Q: The target is the iron donor protein CyaY from Alphaproteobacteria: MNNFKEAANKTLNQIFDMVEKNYEFLEVDFEDENLKIEKDEKVFIVSVHNPTSQIWLSSPISGAHHFELINNTNDWIGTRDKNLNLIKVLEMELGSLK

The starting design is a 90-residue minibinder: DDEKSDKIKVIQNQAEIPIDELKEIKEERDDDDDDDDDDDDDDDFEELVEDLLEWFPRIVGFILGDDDDDDDVEDLADEVKEEILAVAKS

Here is the predicted structure of the unmutated complex.
């Protein structure tokens, strides 16, 4: 069983549920391993990129990010900045839209 | 009016991710003048390019939703695909 795909889909579902539950003012849509989070004209895209085994985030606030899965964890860590965690970045930036 | 311009900006931002990634890979290959084995890595690079060319139209359709028959957006998507191919060939 491919651990990357299972973990990535779990993470996107987790983000989807988090936004619906905690950020009701945002619109969220999930299709084909891609997640779109919208407020007015600001659009976040979270995409599973299978060839590199990464999740890609396009943020209207901070720009483009690549995240990789740390083995035996559910943590998605920035490839260019190891201090970045996908879920924490989203919580911080989505919270700033309130 | 302004809604179409904003979706175009989102599509352009999404195009930056794969274009920047391809450019970084190409720059690293060009800096290594002593490597005689550059043919060994071409298959992996071409697979990435093909995957990006399949991925990008899906993202464009996802951003647009039901408005994907707009000629200006289709022209932008075609231009981005051409830029991906141009970076891959350069």
């Amino acid at each position: 069983m491919n651990n990357f795909k299972e973990a990535a889909n779990k993470t996107l579902n987790q983000i989807f549920d988090m936004v619906e539950k905690n950020y009701e003012f945002l619109e969220v849509d999930f299709e084909d391993e891609n997640l779109k989070i919208e407020k007015d004209e600001k659009v976040f895209i979270v995409s599973v990129h299978n060839p590199t085994s990464q999740i890609w985030l396009s943020s209207p606030i901070s720009g483009a990010h690549h995240f990789e899965l740390i083995n035996n964890t559910n943590d998605w860590i920035g490839t260019r900045d190891k201090n970045l965690n996908l879920i924490k970045v989203l919580e911080m930036e989505l919270g700033s839209l309130k | 009016d302004d809604e179409k311009s904003d979706k175009i900006k989102v599509i352009q931002n999404q195009a930056e991710i794969p274009i920047d990634e391809l450019k970084e890979i190409k720059e690293e290959r060009d800096d290594d003048d002593d490597d005689d084995d550059d043919d060994d890595d071409d298959d992996d690079f071409e697979e990435l390019v093909e995957d990006l060319l399949e991925w990008f139209p899906r993202i464009v359709g996802f951003i647009l939703g039901d408005d994907d028959d707009d000629d200006d957006v289709e022209d932008l998507a075609d231009e981005v695909k051409e830029e991906i191919l141009a970076v891959a060939k350069s």

Where do they meet?

A: Mostly on the target's strands. The binder's first helix runs past the target's loop residue E41, over V43, I45, S58, W56 and A64, and out to R80 in another loop. Its second helix covers the target's D29, E31, N34 to K36, I45, S47, H49, P51 and W56. Every structure and every verdict on binding here comes from computation, with no experimental measurement behind it.

Q: What happens when the binder's first helix takes the mutations E16->Q and I17->L?

A: The predicted effect is positive, and this candidate becomes the working design. Q16 meets the target's A64, where E16 had no steady partner. L17 keeps isoleucine's contacts with the target's W56 and A64, adds H65 and H66, and makes a backbone hydrogen bond to H66. The wider coverage plausibly outweighs a lost hydrogen bond from the binder's W55 to the target's S47, though neither mutation can take sole credit.

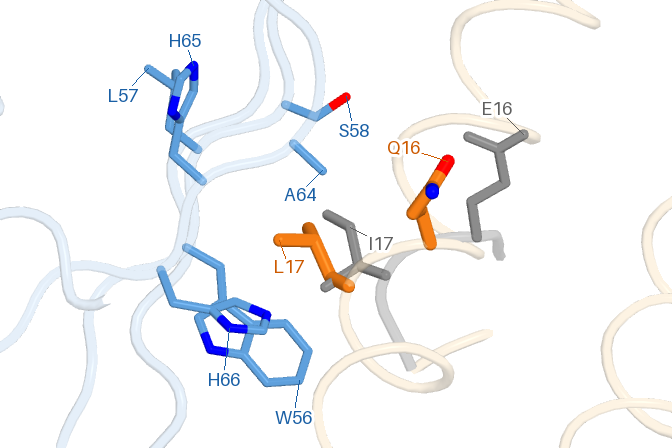
I17->L and E16->Q near the target's W56, A64, H65 and H66, with old side chains gray, new ones orange and target residues blue. Throughout, dashed lines are the polar contacts of just the one model drawn; some don't hold up in repeat predictions, and the text doesn't count them.

Q: What about E3->D in the first helix with F62->A in the second?

A: That brings a large predicted loss, and the model cannot place the binder reliably. E3 sat by the target's like-charged E41, and aspartate keeps that charge. F62 spread across the target's D29, E31, N34, L35 and K36, a surface alanine is too small to cover. That may contribute, but the two mutations are not separated.

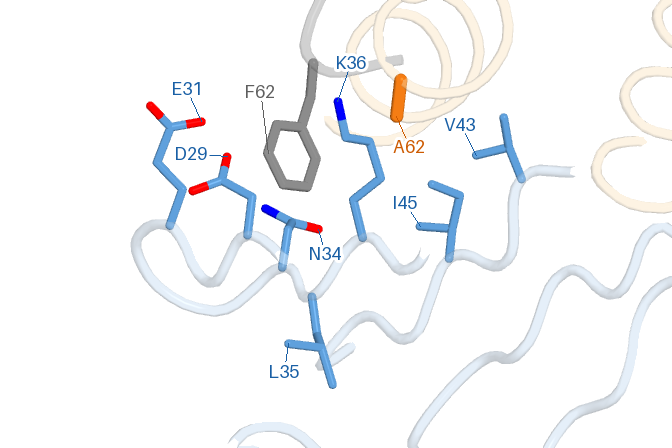
F62->A beside the target's D29, E31, N34, L35 and K36.

Q: And D6->A with E21->N, both in the first helix?

A: The pair is expected to help, and both join the working design. A6 still touches the target's E41, without aspartate's negative charge pressing close to another. N21 stays against the target's W56 but gives up glutamate's contact with T52. Relief of repulsion is a reasonable explanation, although either mutation could contribute.

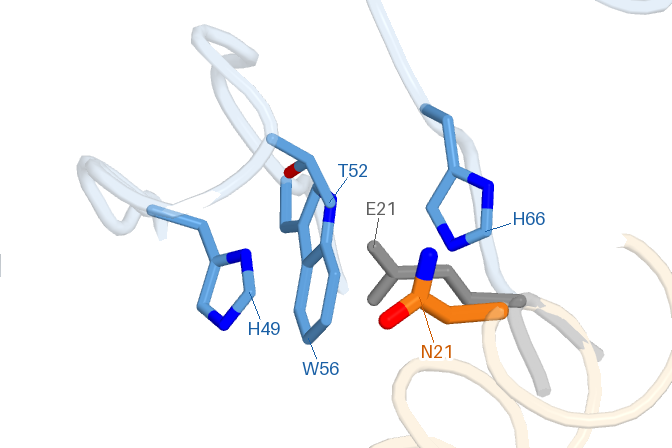
E21->N near the target's T52 and W56.

Q: How does a candidate with A6->S and L17->S fare?

A: Its predicted effect is negative. S6 meets the target's E41 as alanine does. S17 retains the target's W56 but loses A64 and the backbone bond to H66. A small polar side chain probably covers this patch poorly, even with the binder's N13 gaining a hydrogen bond to the target's S58.

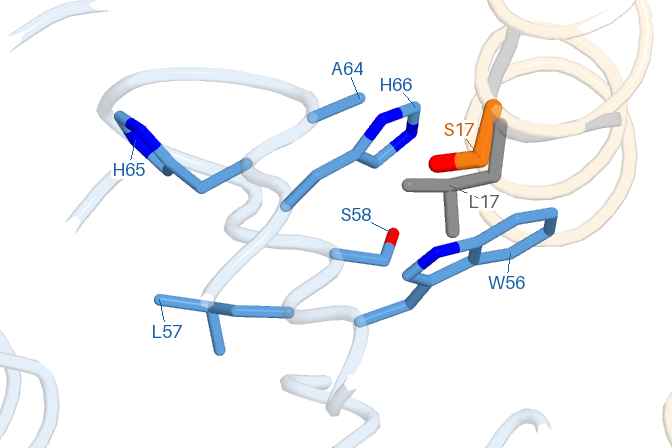
L17->S among the target's W56, S58, A64 and H66.

Q: Suppose L17->V comes with F62->W?

A: Together they are expected to hurt. V17 keeps leucine's contacts and adds the target's S58. W62 keeps phenylalanine's, reaches the target's I45 and hydrogen-bonds to D29 and E31. Further bonds form elsewhere, while the binder's N13 loses one to the backbone of the target's S59. These mostly richer contacts do not explain the outcome.

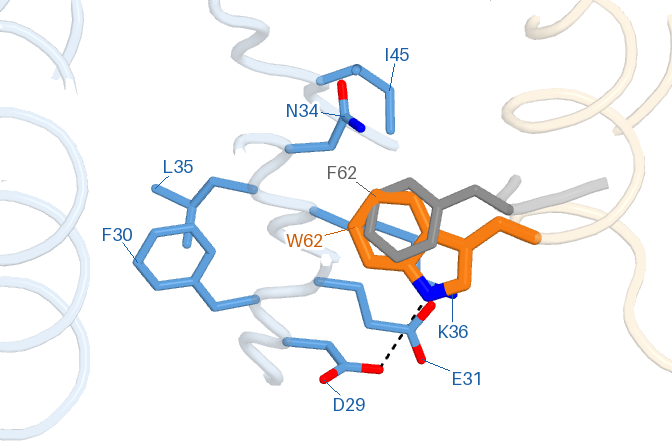
F62->W with the target's D29, E31, N34, K36 and I45.

Q: What do L17->F and N21->H do?

A: The predicted loss is large. F17 spreads over the target's W56 to S58 and A64 to H66, but without leucine's backbone bond to H66. H21 touches the target's T52 in place of W56. Two rings one helical turn apart may be hard to accommodate here.

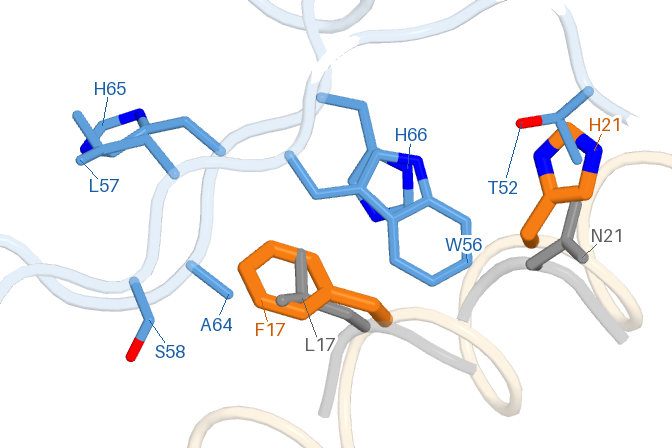
L17->F and N21->H around the target's T52, W56, A64 and H66.

Q: In the second helix, what comes of D51->Q and I59->K?

A: A predicted loss. The binder's position 51 only grazes the target's P51 either way. K59 hydrogen-bonds to the target's N34, against which isoleucine rested. Swapping a nonpolar contact for a charged group that prefers water may be a poor trade.

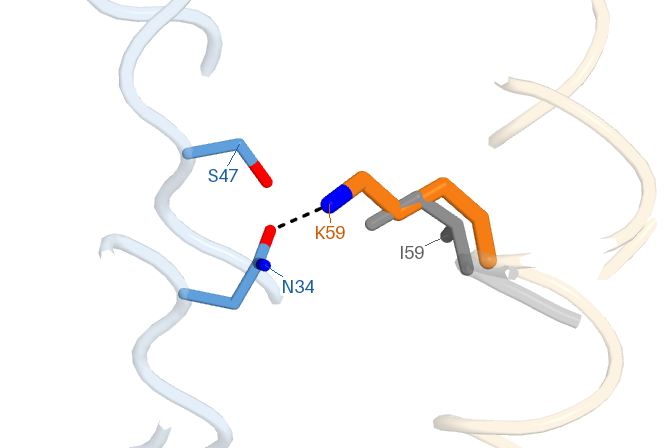
I59->K beside the target's N34 and S47.

Q: What if L17->F is paired with L48->M in the second helix?

A: The predicted effect is negative. M48 settles against the target's P51 and T52, whereas leucine only skimmed H49 and P51. F17 again covers more surface but lacks the backbone bond to the target's H66, and the binder's N13 loses its bond to the target's S59. Hydrogen bonds gained by the binder's N21 and W55 apparently do not compensate. Since both F17 candidates fall behind, the ring is a likely cause.

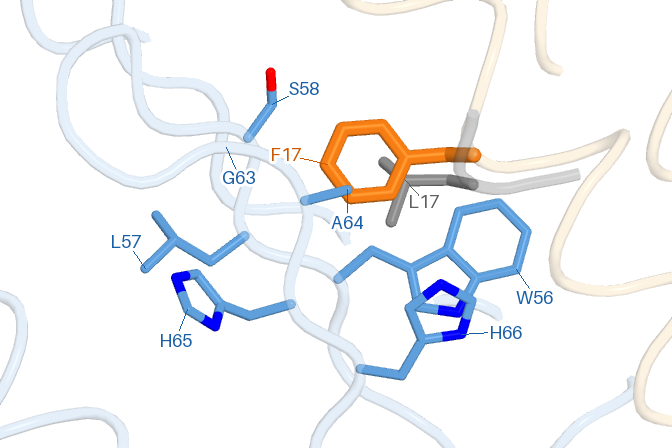
L17->F against the target's W56 to S58 and G63 to H66.

Q: How about L17->Q with I63->W in the second helix?

A: This is expected to hurt badly, and no dependable binding arrangement emerges. Glutamine puts a polar amide where leucine met the target's W56 and A64, while tryptophan adds bulk where isoleucine met the target's I45. Either could be disruptive, but there are no new contacts to judge by.

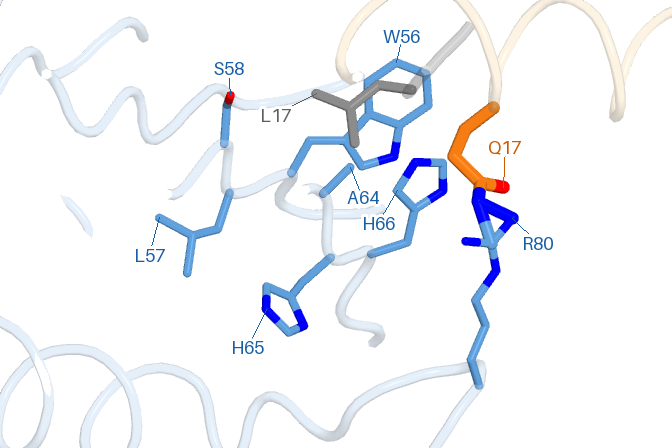
L17->Q near the target's W56, A64 and H66.

Q: And A6->T with V10->L, early in the first helix?

A: The prediction is essentially unchanged, so the working design stays. T6 still meets the target's E41, and L10 still meets V43. The binder's N13 gains a hydrogen bond to the target's S58 as its Q14 loses some contact there. This end seems to tolerate slightly larger uncharged side chains.

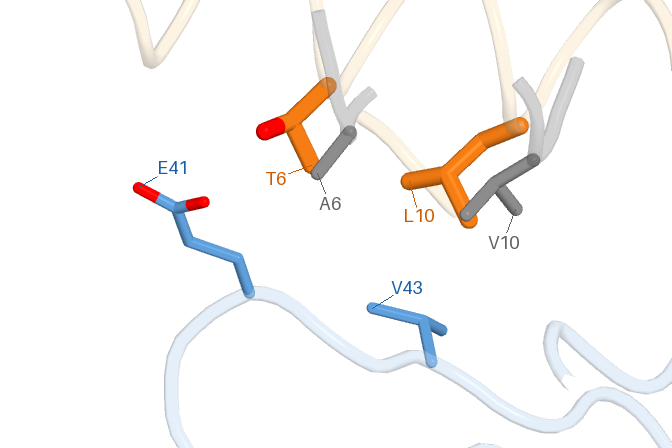
V10->L and A6->T facing the target's V43 and E41.

Q: What follows from L17->I and N21->Y?

A: They give a predicted loss. I17 keeps leucine's partners and adds the target's S58, while Y21 extends from the target's W56 to T52 and H66. The binder's N13 loses its bond to the target's S59, but otherwise the contacts offer little explanation. Isoleucine branches close to the backbone, as valine does, and may fit less comfortably than leucine.

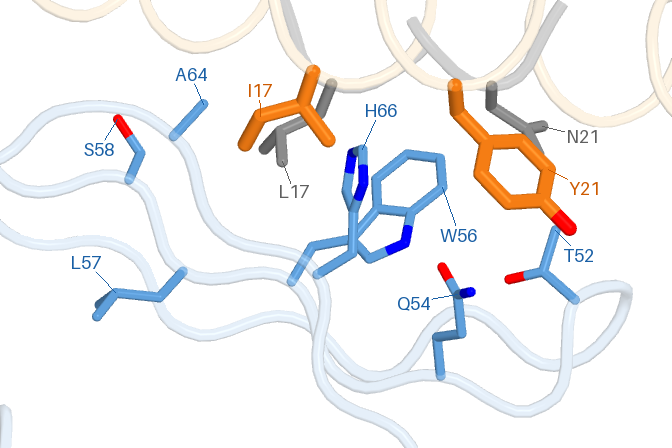
L17->I and N21->Y by the target's T52, W56, S58 and H66.

Q: What does N21->L do alongside F62->T?

A: The predicted effect is neutral, and neither is kept. L21 touches the target's T52 as well as W56, though the binder's P18 slips off W56. T62 holds only the backbone bond to the target's K36, giving up the ring's broad coverage. So an aromatic residue at 62 is not indispensable, although L21 might be offsetting a cost.

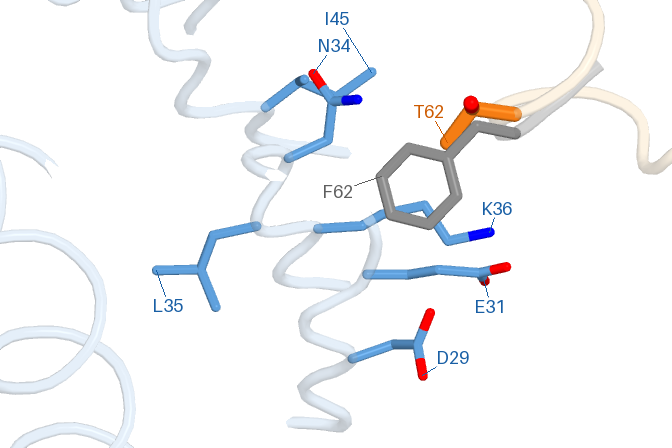
F62->T opposite the target's D29, E31, N34, L35 and K36.

Q: And L17->Y with I59->F?

A: The predicted effect is strongly negative, and the binder shifts position. Y17 touches the target's W56 and H66 but loses A64 and the backbone bond. F59 only brushes the target's N34, I45 and S47. Some contacts form elsewhere, but the binder's A6 and V10 leave the target's E41 and V43, suggesting that the added bulk prevents the first helix from lying flat.

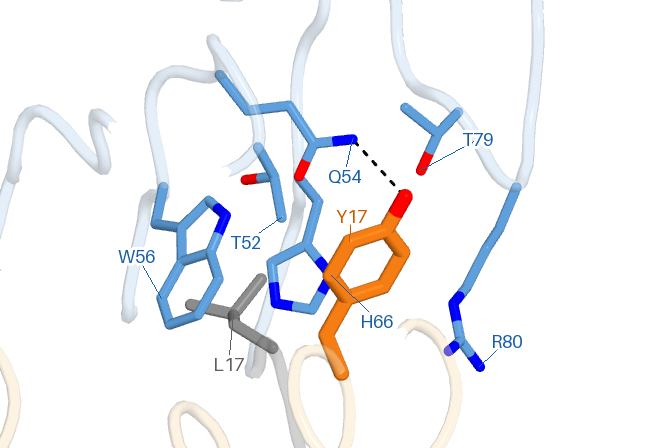
L17->Y near the target's W56, H66 and R80, with the old binder overlaid on the new pose.

Q: Where do V10->I and L17->N lead?

A: To a predicted loss. I10 meets the target's V43 as valine does. N17 retains leucine's contacts and adds hydrogen bonds to the target's H66 and the backbone of L57 and H65. Contacts alone do not explain the decline; perhaps those bonds fail to repay the cost of taking an amide out of water.

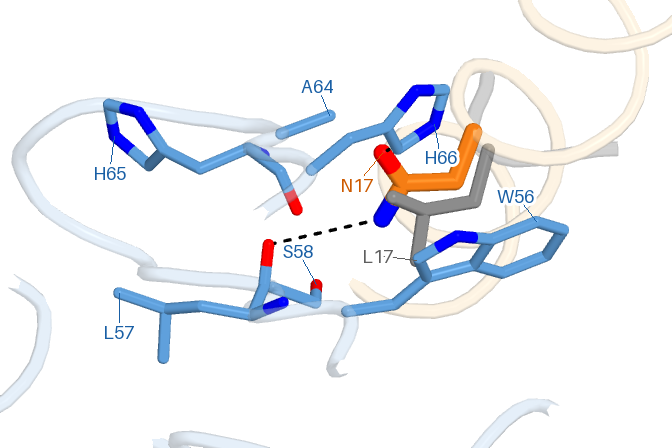
L17->N with the target's W56, L57, A64, H65 and H66.

Q: What about Q14->L and E24->D in the first helix?

A: This candidate shows a predicted gain and becomes the working design. L14 gives up glutamine's contact and hydrogen bond with the target's S58, but offers I45 a fully nonpolar partner. D24 forms a salt bridge with the target's R80, which glutamate was by now only brushing. The binder's L17 also reaches the target's L57 and S58, and its D51 hydrogen-bonds to the target's H49, though its N13 loses the bond to S59. Both the nonpolar match and the charge pairing could contribute.

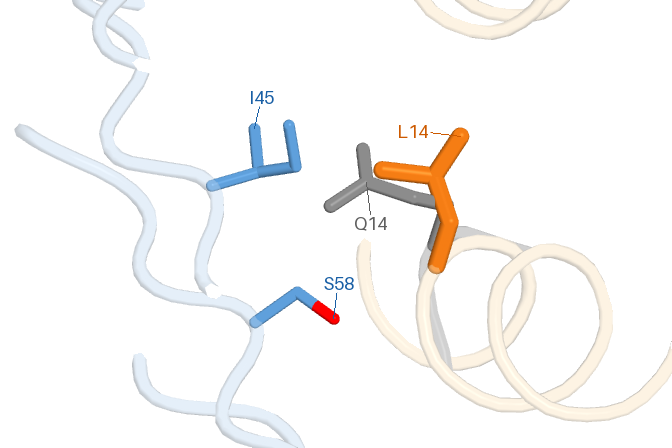
Q14->L beside the target's I45 and S58.

Q: How do D2->K, at the start of the first helix, and I63->V compare?

A: Neither a gain nor a loss is predicted, and they are left out. Position 2 hardly reaches the target's E41, which may be why reversing its charge achieves little. V63 preserves isoleucine's contact with the target's I45 and backbone bond to K36. The binder's F62 loses its own bond to K36, and its W55 some contact with the target's S47, without evident cost.

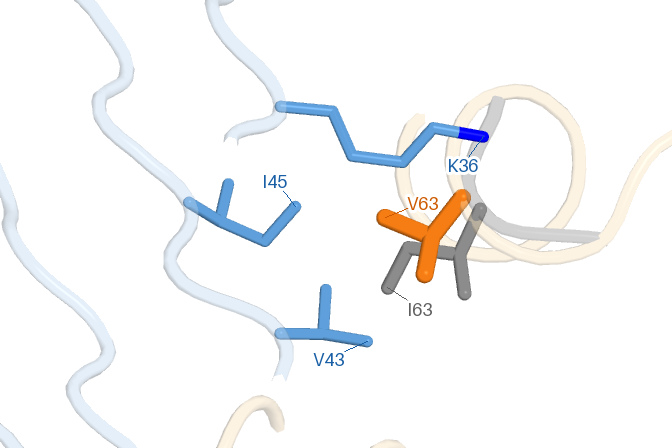
I63->V near the target's K36, V43 and I45.

Q: And P18->A with R29->M, both in the binder's first helix?

A: They are expected to hurt. Proline rests against the target's W56, which alanine scarcely reaches, while the binder's position 29 has no steady partner either way. Despite small gains elsewhere, the binder's L17 loses the target's L57 and S58, its D20 loses a salt bridge with R80, and its D2 approaches the like-charged E41. Proline may help seat this helix, though its role is not isolated.

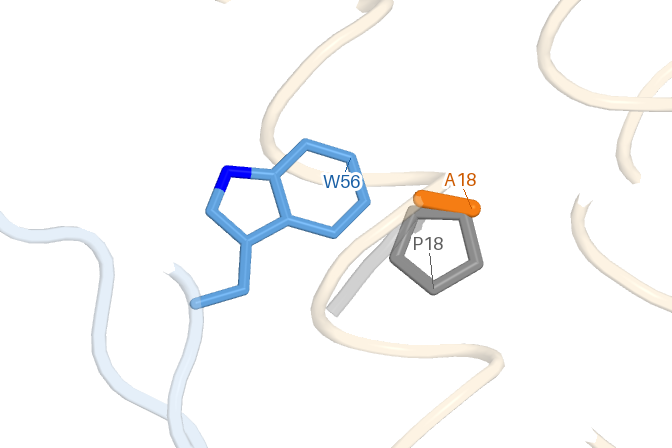
P18->A next to the target's W56.

Q: What if I63->V comes with D68->K, in a binder loop?

A: The prediction stays about level, so neither is adopted. V63 again keeps the target's I45 and K36, and position 68 makes no lasting contact with either charge. The binder's Q16 gains a bond to the backbone of the target's A64, while its P18, W55 and F62 each lose some contact. Valine appears to be an adequate substitute at 63.

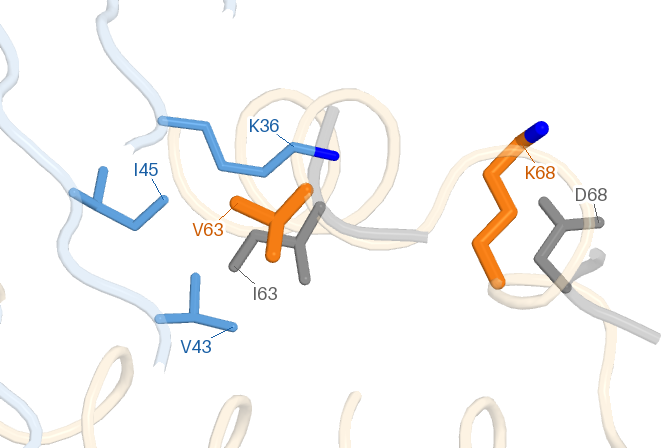
I63->V and D68->K, with the target's K36, V43 and I45.

Q: Which design is best overall?

A: The one carrying D6->A, Q14->L, E16->Q, I17->L, E21->N and E24->D, with a large predicted gain over the start and a confidently modelled interface: DDEKSAKIKVIQNLAQLPIDNLKDIKEERDDDDDDDDDDDDDDDFEELVEDLLEWFPRIVGFILGDDDDDDDVEDLADEVKEEILAVAKS

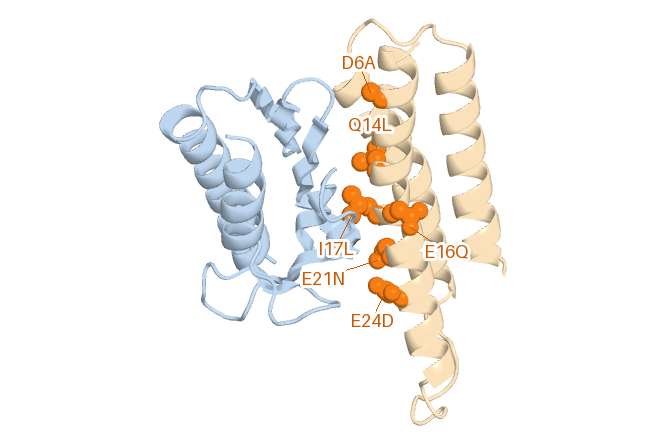
The whole final complex, with the target pale blue, the binder pale orange and side chains that differ from the start as orange spheres.

Q: What does this target want from a binder?

A: The predictions favor moderately sized nonpolar side chains along the first helix: valine or leucine at 10 against the target's V43, leucine at 14 against I45, and above all leucine at 17 between W56 and A64, with a backbone bond to H66. The binder's P18 and N21 also rest against W56. They favor a small uncharged residue at 6, facing the target's E41, and aspartates at 20 and 24, facing R80.

In the second helix, the favored design keeps L52 and W55 against the target's H49 and W56, D51 bonded to H49, I59 against N34, and isoleucine or valine at 63 against I45. F62 covers a broad patch around the target's K36, but may be replaceable.

The predictions argue against an acid pressed against the target's E41, against aromatic, polar or beta-branched replacements at the binder's 17, and against lysine or a ring at its 59 and tryptophan at its 63. Because the mutations come in pairs, these preferences remain inferences, and extra contacts or hydrogen bonds alone do not ensure a predicted gain.